The target is ribosome maturation factor RimM from Clostridium sp.

Target sequence: MKLIYLGKITSTHGIKGELKIHSNFEYKIQAFRVGNHLTINNVDYTIKSYRRHKDFDMVTLNDYKDINEVQFLLKQKVYIKEEELNLENDEVLDEDLLNYKVIINNDIGFIKEVFFASLTNKVLRINIDNKEILVPYQKEFITNIDKLNQMIYIKVIDGMIL

Starting nanobody, numbered sequentially along the chain: DVQLVESGGGLVQPGGSLRLSCAASGDTFGIIDMGWYRQAPGKQRELVATITNSGLTNYADSVKGRFTISRDNAKNTVYLQMNSLRPEDTAVYYCNALKEISPNRAEQYWGQGTLVTVSS

The predicted pose of the binder on its target:
Amino acid sequence: MKLIYLGKITSTHGIKGELKIHSNFEYKIQAFRVGNHLTINNVDYTIKSYRRHKDFDMVTLNDYKDINEVQFLLKQKVYIKEEELNLENDEVLDEDLLNYKVIINNDIGFIKEVFFASLTNKVLRINIDNKEILVPYQKEFITNIDKLNQMIYIKVIDGMIL
Amino acid sequence: DVQLVESGGGLVQPGGSLRLSCAASGDTFGIIDMGWYRQAPGKQRELVATITNSGLTNYADSVKGRFTISRDNAKNTVYLQMNSLRPEDTAVYYCNALKEISPNRAEQYWGQGTLVTVSS
């Protein structure tokens, strides 16, 4: 069974069994959909509610209604089954991008790093022909993503190299 | 690939004890969690106990105080000490392992199970 790591349960919130998850996962809406199952310590739990609270993802699981019923889940890693994630054709996990070949005109390169220059500005650090370029992860520059062959096609404009 | 082999099942009288073992072999690097599940005839598979590589344990309410999970990381082996056995503990007991493949990916592995029968 293939699982995708989402984050870690850090604490409870209130007395009704709401759990606070710290997560850096890039597709949270797809992962934390009500009715999806979280795998925690190899046990599946059904998401009954989800909301964002500051920098945390807040969930309630199964029919738990009391803080005492959920203490055993604290400090545990949280996963989702890959088959439940249902990513769109243009949605690729950041770690998977590191396995992609980059096609720029006639040149082939590799993604060295995926990082955020700002809260909403994801950037690819690409090595190609002993050079490094930074390409914003936006449809303006990403002309095609071929998940089957793990290729990403990028249109580079003057000034992006160097 | 990881292979899990359970042992230690058998027939025991109510109030008796058994110790289950599960050895992991193959590509065992990255195993972080191991545990025991059980399935009685006609019932769903249920959690019994889990243990992390750092020794953090979790137990189903039905077995707390009677069962103890332990782990030998050097041997990639997990144990389940079952005391004060009851007829309702009768089931096939399955070993499970969670292996971290990458920062964002893990895989679950299951053994073929060992039968525990508690005769009344």

All structures and binding effects here are computed, not measured.

The first variant changes the binder's isoleucine 32 to threonine in CDR1 and asparagine 104 to tyrosine in CDR3. The predicted result is no net effect on binding. Ile32 only grazes the target, and Thr32 makes no steady contact. Tyr104 gives up hydrogen bonds to the target's Glu95 but still packs against it and keeps the backbone pairing with Tyr5. Neither mutation is kept.

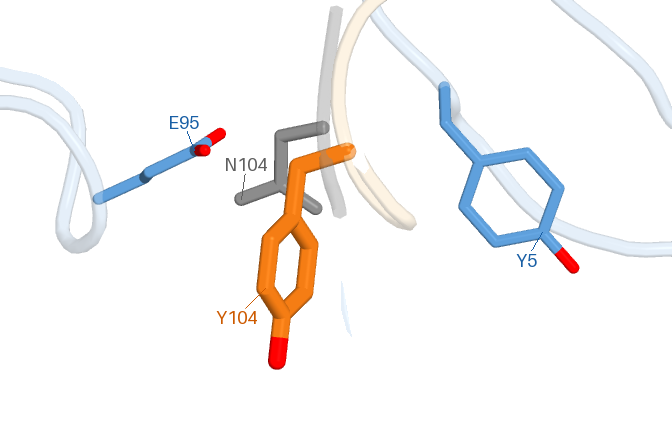
Asparagine 104 to tyrosine beside Tyr5 and Glu95, with the old side chain gray, the new one orange and target residues blue. Each close-up shows one of several predicted models, with close polar atoms joined by dashes; only those that persist from model to model count as bonds in the text.

Mutating leucine 98 to isoleucine and serine 102 to glycine, both in CDR3, yields a far looser predicted binder. In the parent sequence, Leu98 packs against the target's Tyr79 and Ser102 hydrogen-bonds to its Glu95. The variant cannot be placed on the target with confidence. Altered packing, the missing hydroxyl or a floppier loop could each be responsible.

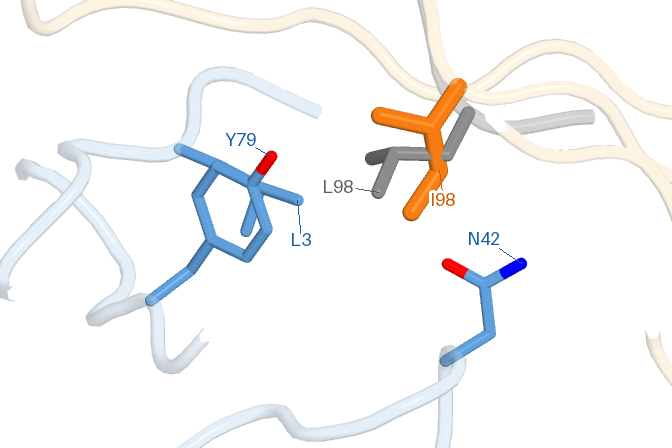
Leucine 98 to isoleucine, with the target's Leu3, Asn42 and Tyr79.

If the binder acquires aspartate 33 to leucine in CDR1, the complex is expected to be about as stable as before. Asp33 has no steady partner here, and leucine merely brushes the target's Asn41, so little is lost or gained. The parent sequence stands.

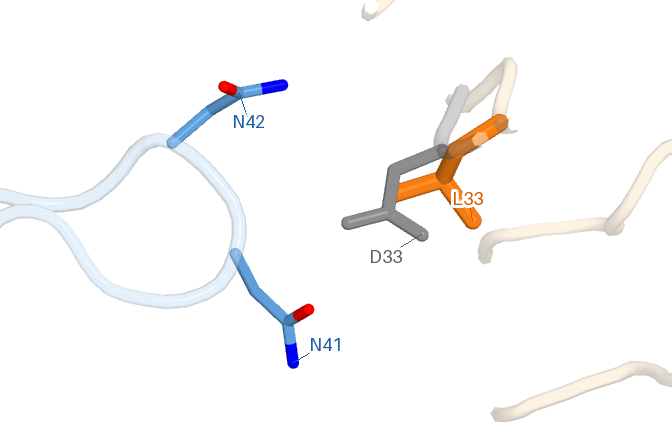
Aspartate 33 to leucine near the target's Asn41 and Asn42.

With asparagine 104 to arginine in place, the target is predicted to be engaged better than by the parent sequence. Arginine keeps the backbone hydrogen bonds to the target's Tyr5 and Glu95 and reaches much further. It forms a salt bridge with Glu26, hydrogen-bonds to Asn24 and the Tyr5 backbone, and packs against Ile4 and Phe25. A long, positively charged side chain appears well suited to this acidic patch. This variant becomes the parent sequence.

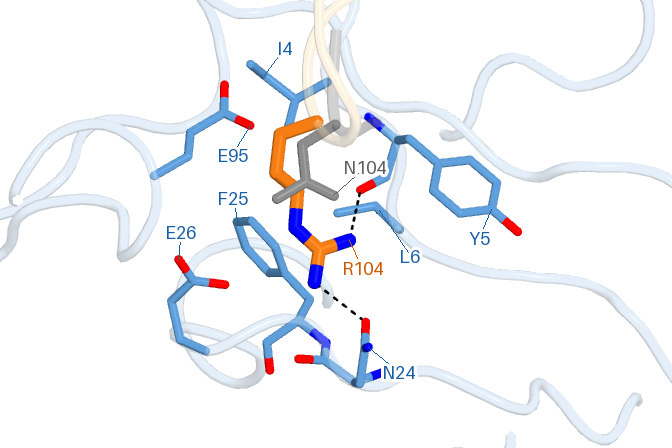
Asparagine 104 to arginine among the target's Ile4, Tyr5, Asn24, Phe25, Glu26 and Glu95.

Next, glutamate 107 in CDR3 is changed to tyrosine, with no net effect on predicted binding. Both side chains rest against the target's Lys2, which suggests that this contact does not depend on a negative charge. Glu107 stays.

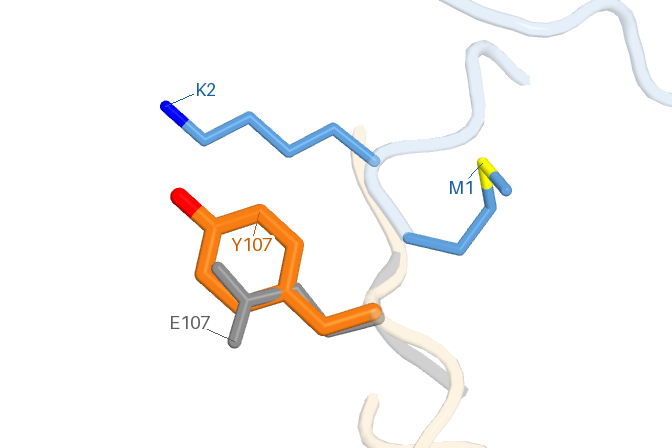
Glutamate 107 to tyrosine beside the target's Met1 and Lys2.

Mutating asparagine 58 to lysine in CDR2 gives a binder predicted to be equivalent to the parent sequence. Asn58 lightly touches the target's Asn41 and Gln76, while lysine forms a hydrogen bond to Gln76. Such a bond may do little more than replace one to water, and the mutation is dropped.

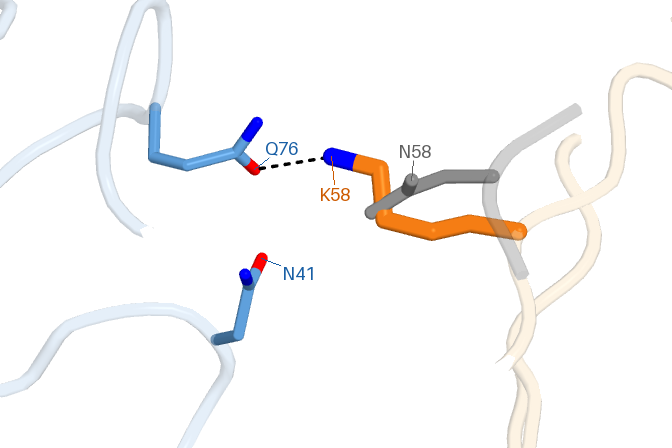
Asparagine 58 to lysine near the target's Asn41 and Gln76.

If the binder takes arginine 104 to asparagine together with arginine 105 to tyrosine, the modelled complex is far less stable. Reverting position 104 forfeits the contacts with the target's Asn24, Phe25 and Glu26. Its CDR3 neighbor Arg105 had formed salt bridges with the target's Glu82, Glu95 and Asp96. Tyrosine packs widely there and hydrogen-bonds to Asp96, but it cannot offset their charge. Some framework contacts shift as well. Both mutations probably contribute, and both arginines stay.

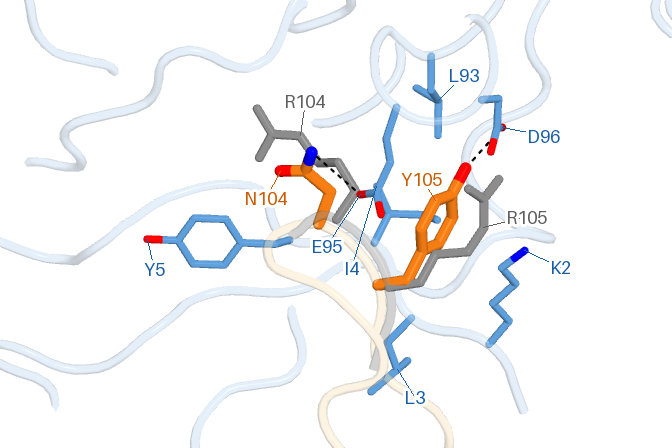
Arginine 104 to asparagine and arginine 105 to tyrosine, with target residues including Ile4, Tyr5, Glu95 and Asp96.

With asparagine 58 to valine and glutamate 100 to lysine in place, the target is predicted to be engaged better. Val58, like asparagine, only skims the target's Asn41 and Gln76. At position 100 in CDR3, the glutamate that paired with the target's Lys77 in the starting design no longer has a steady contact, and lysine makes none either. The visible change lies elsewhere: the binder's Asp33 gains a salt bridge with Lys77. Removing a competing negative charge may encourage this, but the two mutations cannot be separated. Both are carried forward.

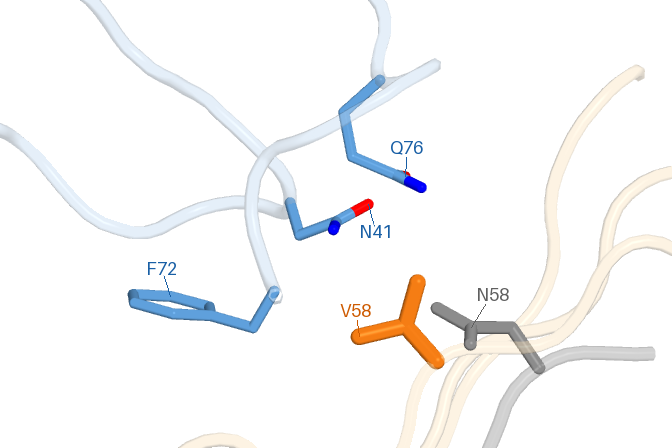
Asparagine 58 to valine near the target's Asn41, Phe72 and Gln76.

The binder is then changed by glutamine 108 to valine in CDR3, and predicted binding improves. Valine loses glutamine's contacts with the target's Asn42 but keeps the backbone pairing with Met1 and the packing against Met1 and Leu3. A compact, beta-branched side chain plausibly suits both these hydrophobic neighbors and a strand-like backbone. Val108 joins the parent sequence.

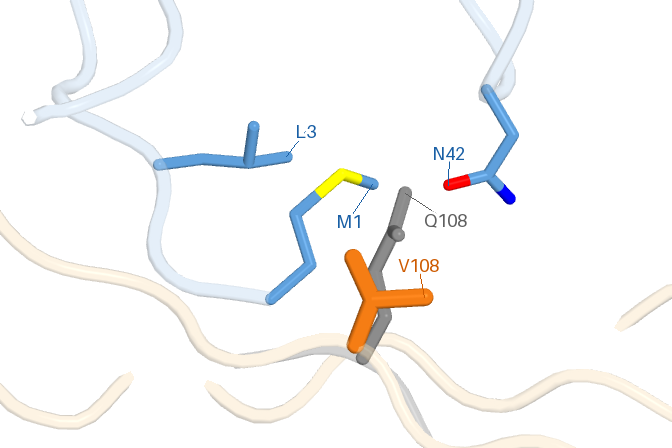
Glutamine 108 to valine beside the target's Met1, Leu3 and Asn42.

Mutating leucine 56 to isoleucine in CDR2 and valine 108 to leucine yields a looser predicted binder. Neither residue at 56 steadily touches the target. Leu108 still pairs with the target's Met1 but packs against Asn42 instead of Leu3. That makes position 108 the likelier cause, though it is not tested alone. The variant is set aside.

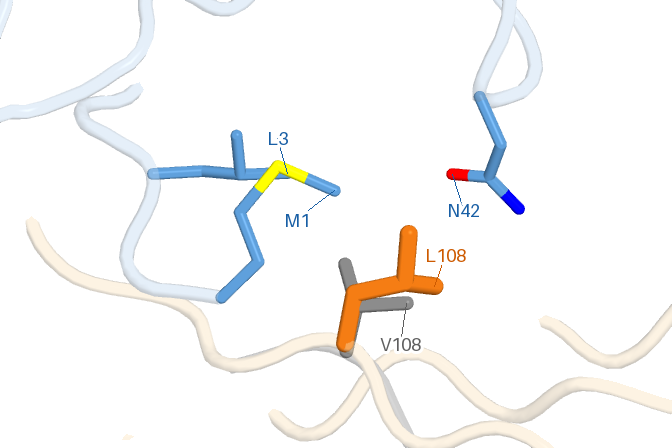
Valine 108 to leucine beside the target's Met1, Leu3 and Asn42.

If the binder acquires arginine 104 to leucine and glutamate 107 to lysine, the complex is expected to be far less stable. The nanobody moves to a different pose, where Leu104 just grazes the target's Ile103, Asn105 and Tyr153. Lys107 loses even glutamate's faint contact with Met1 and Lys2. Leucine cannot reproduce arginine's salt bridge or side-chain hydrogen bonds, and lysine may be repelled by Lys2, so either could be involved. Neither is kept.

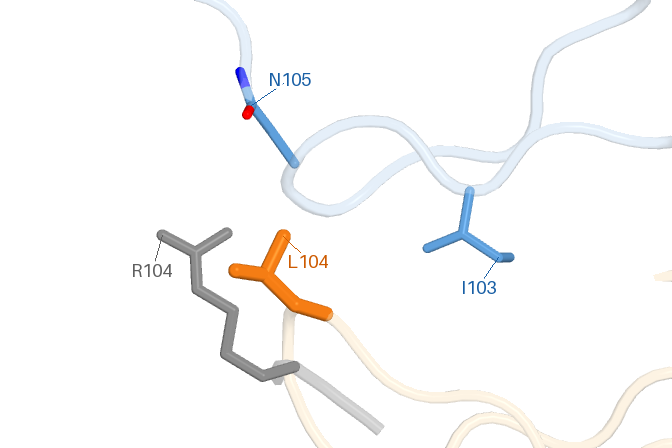
Arginine 104 to leucine, with the old binder laid onto the new pose near the target's Ile103 and Asn105.

With leucine 56 to isoleucine and valine 58 to isoleucine in place, the target is predicted to be engaged about as well as by the parent sequence. Position 56 still lacks a steady contact, and Ile58 brushes the target's Asn41 and Gln76 as valine does. The tolerance of Ile56 here adds to the suspicion that Leu108 caused the earlier loss. The parent sequence is unchanged.

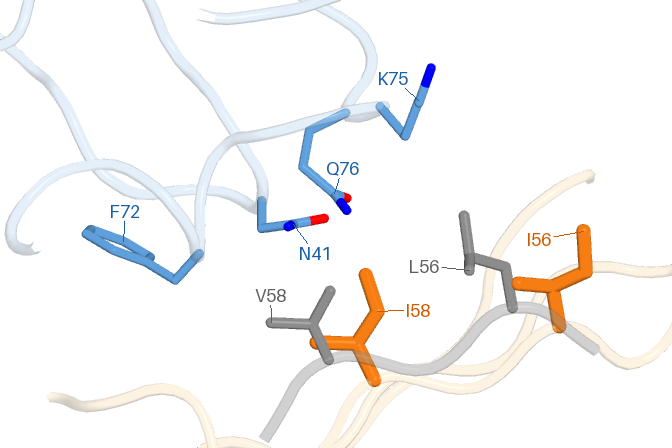
Valine 58 to isoleucine and leucine 56 to isoleucine, with the target's Asn41, Phe72, Lys75 and Gln76.

Aspartate 33 to leucine is now applied to the current parent sequence, and predicted binding is severely impaired. No reliable pose emerges. The same mutation was harmless when Asp33 had no partner, but it now removes the salt bridge with the target's Lys77. The value of a residue evidently depends on the sequence around it, and Asp33 stays.

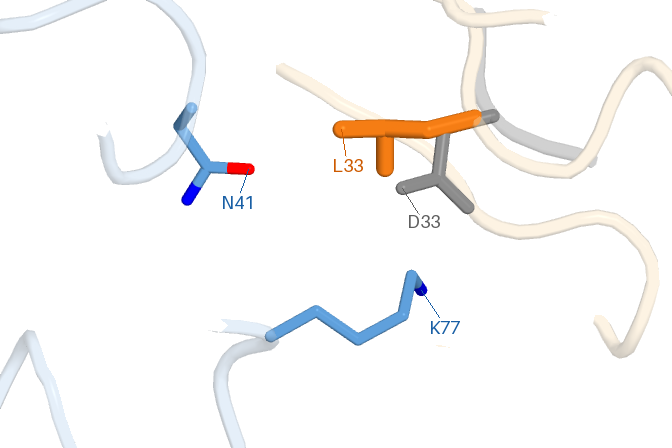
Aspartate 33 to leucine, with the variant laid onto the earlier pose beside the target's Asn41 and Lys77.

Mutating serine 102 to threonine gives a binder predicted to match the parent sequence. Both side chains offer a hydroxyl to the target's Glu95, and the extra methyl group seems to matter little. Serine is retained.

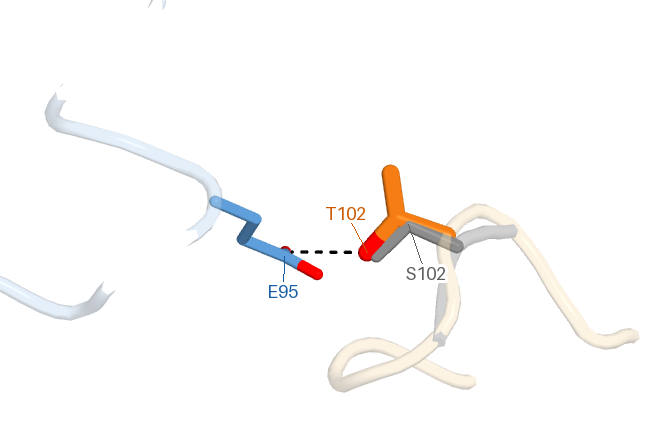
Serine 102 to threonine beside the target's Glu95.

If the binder takes arginine 105 to proline, the modelled complex is far less stable. The salt bridges with the target's Glu82, Glu95 and Asp96 vanish, along with the packing against Ile4. The nanobody shifts to another pose, where Pro105 only skims the target's Tyr153. Proline both removes the charge and constrains the backbone, and either may disrupt this stretch of CDR3. The mutation is discarded.

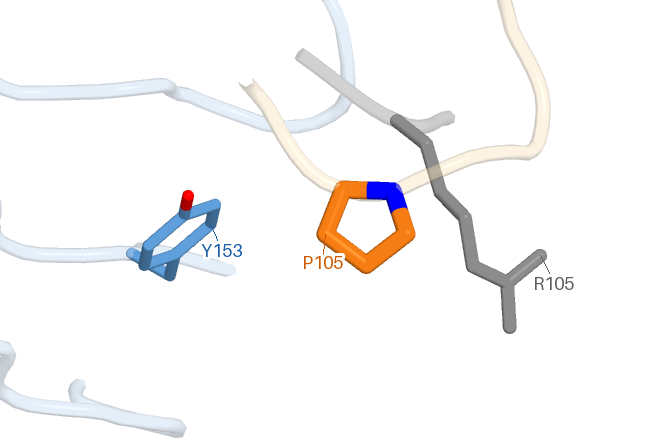
Arginine 105 to proline, with the old binder laid onto the new pose near the target's Tyr153.

The best design carries asparagine 58 to valine, glutamate 100 to lysine, asparagine 104 to arginine and glutamine 108 to valine. Its interface is modelled with confidence, and it is predicted to bind far better than the starting nanobody.

Final sequence: DVQLVESGGGLVQPGGSLRLSCAASGDTFGIIDMGWYRQAPGKQRELVATITNSGLTVYADSVKGRFTISRDNAKNTVYLQMNSLRPEDTAVYYCNALKKISPRRAEVYWGQGTLVTVSS

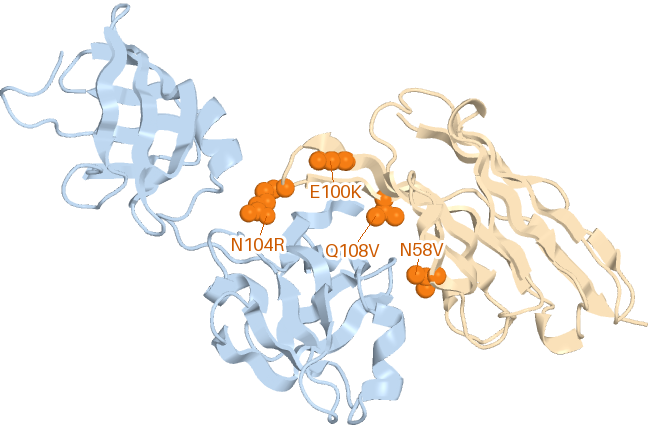
The final complex, with the target pale blue, the binder pale orange and the side chains that differ from the start as orange spheres.

The predictions favor a binder whose CDR3 runs along the target's first strand, with the backbones of positions 104, 106 and 108 pairing with the target's Tyr5, Leu3 and Met1. They favor arginine at both 104 and 105, the first reaching the target's Glu26 and the second its Glu82, Glu95 and Asp96. Valine is preferred at 108, against the target's Met1 and Leu3, and a small hydroxyl side chain fits at 102, beside its Glu95. In the final design, the binder also needs aspartate at 33 to meet the target's Lys77. The binder's Leu98 rests on the target's Tyr79, while its Tyr37, Asn96 and Trp110 gather around the target's Asn42, though none of these four is tested alone.

Positions 56, 58 and 107 look more forgiving. The predictions argue against stripping the charge from either arginine or from Asp33 once it is paired, against proline at 105, and against combining Ile98 with Gly102. More tentatively, they disfavor leucine at 108.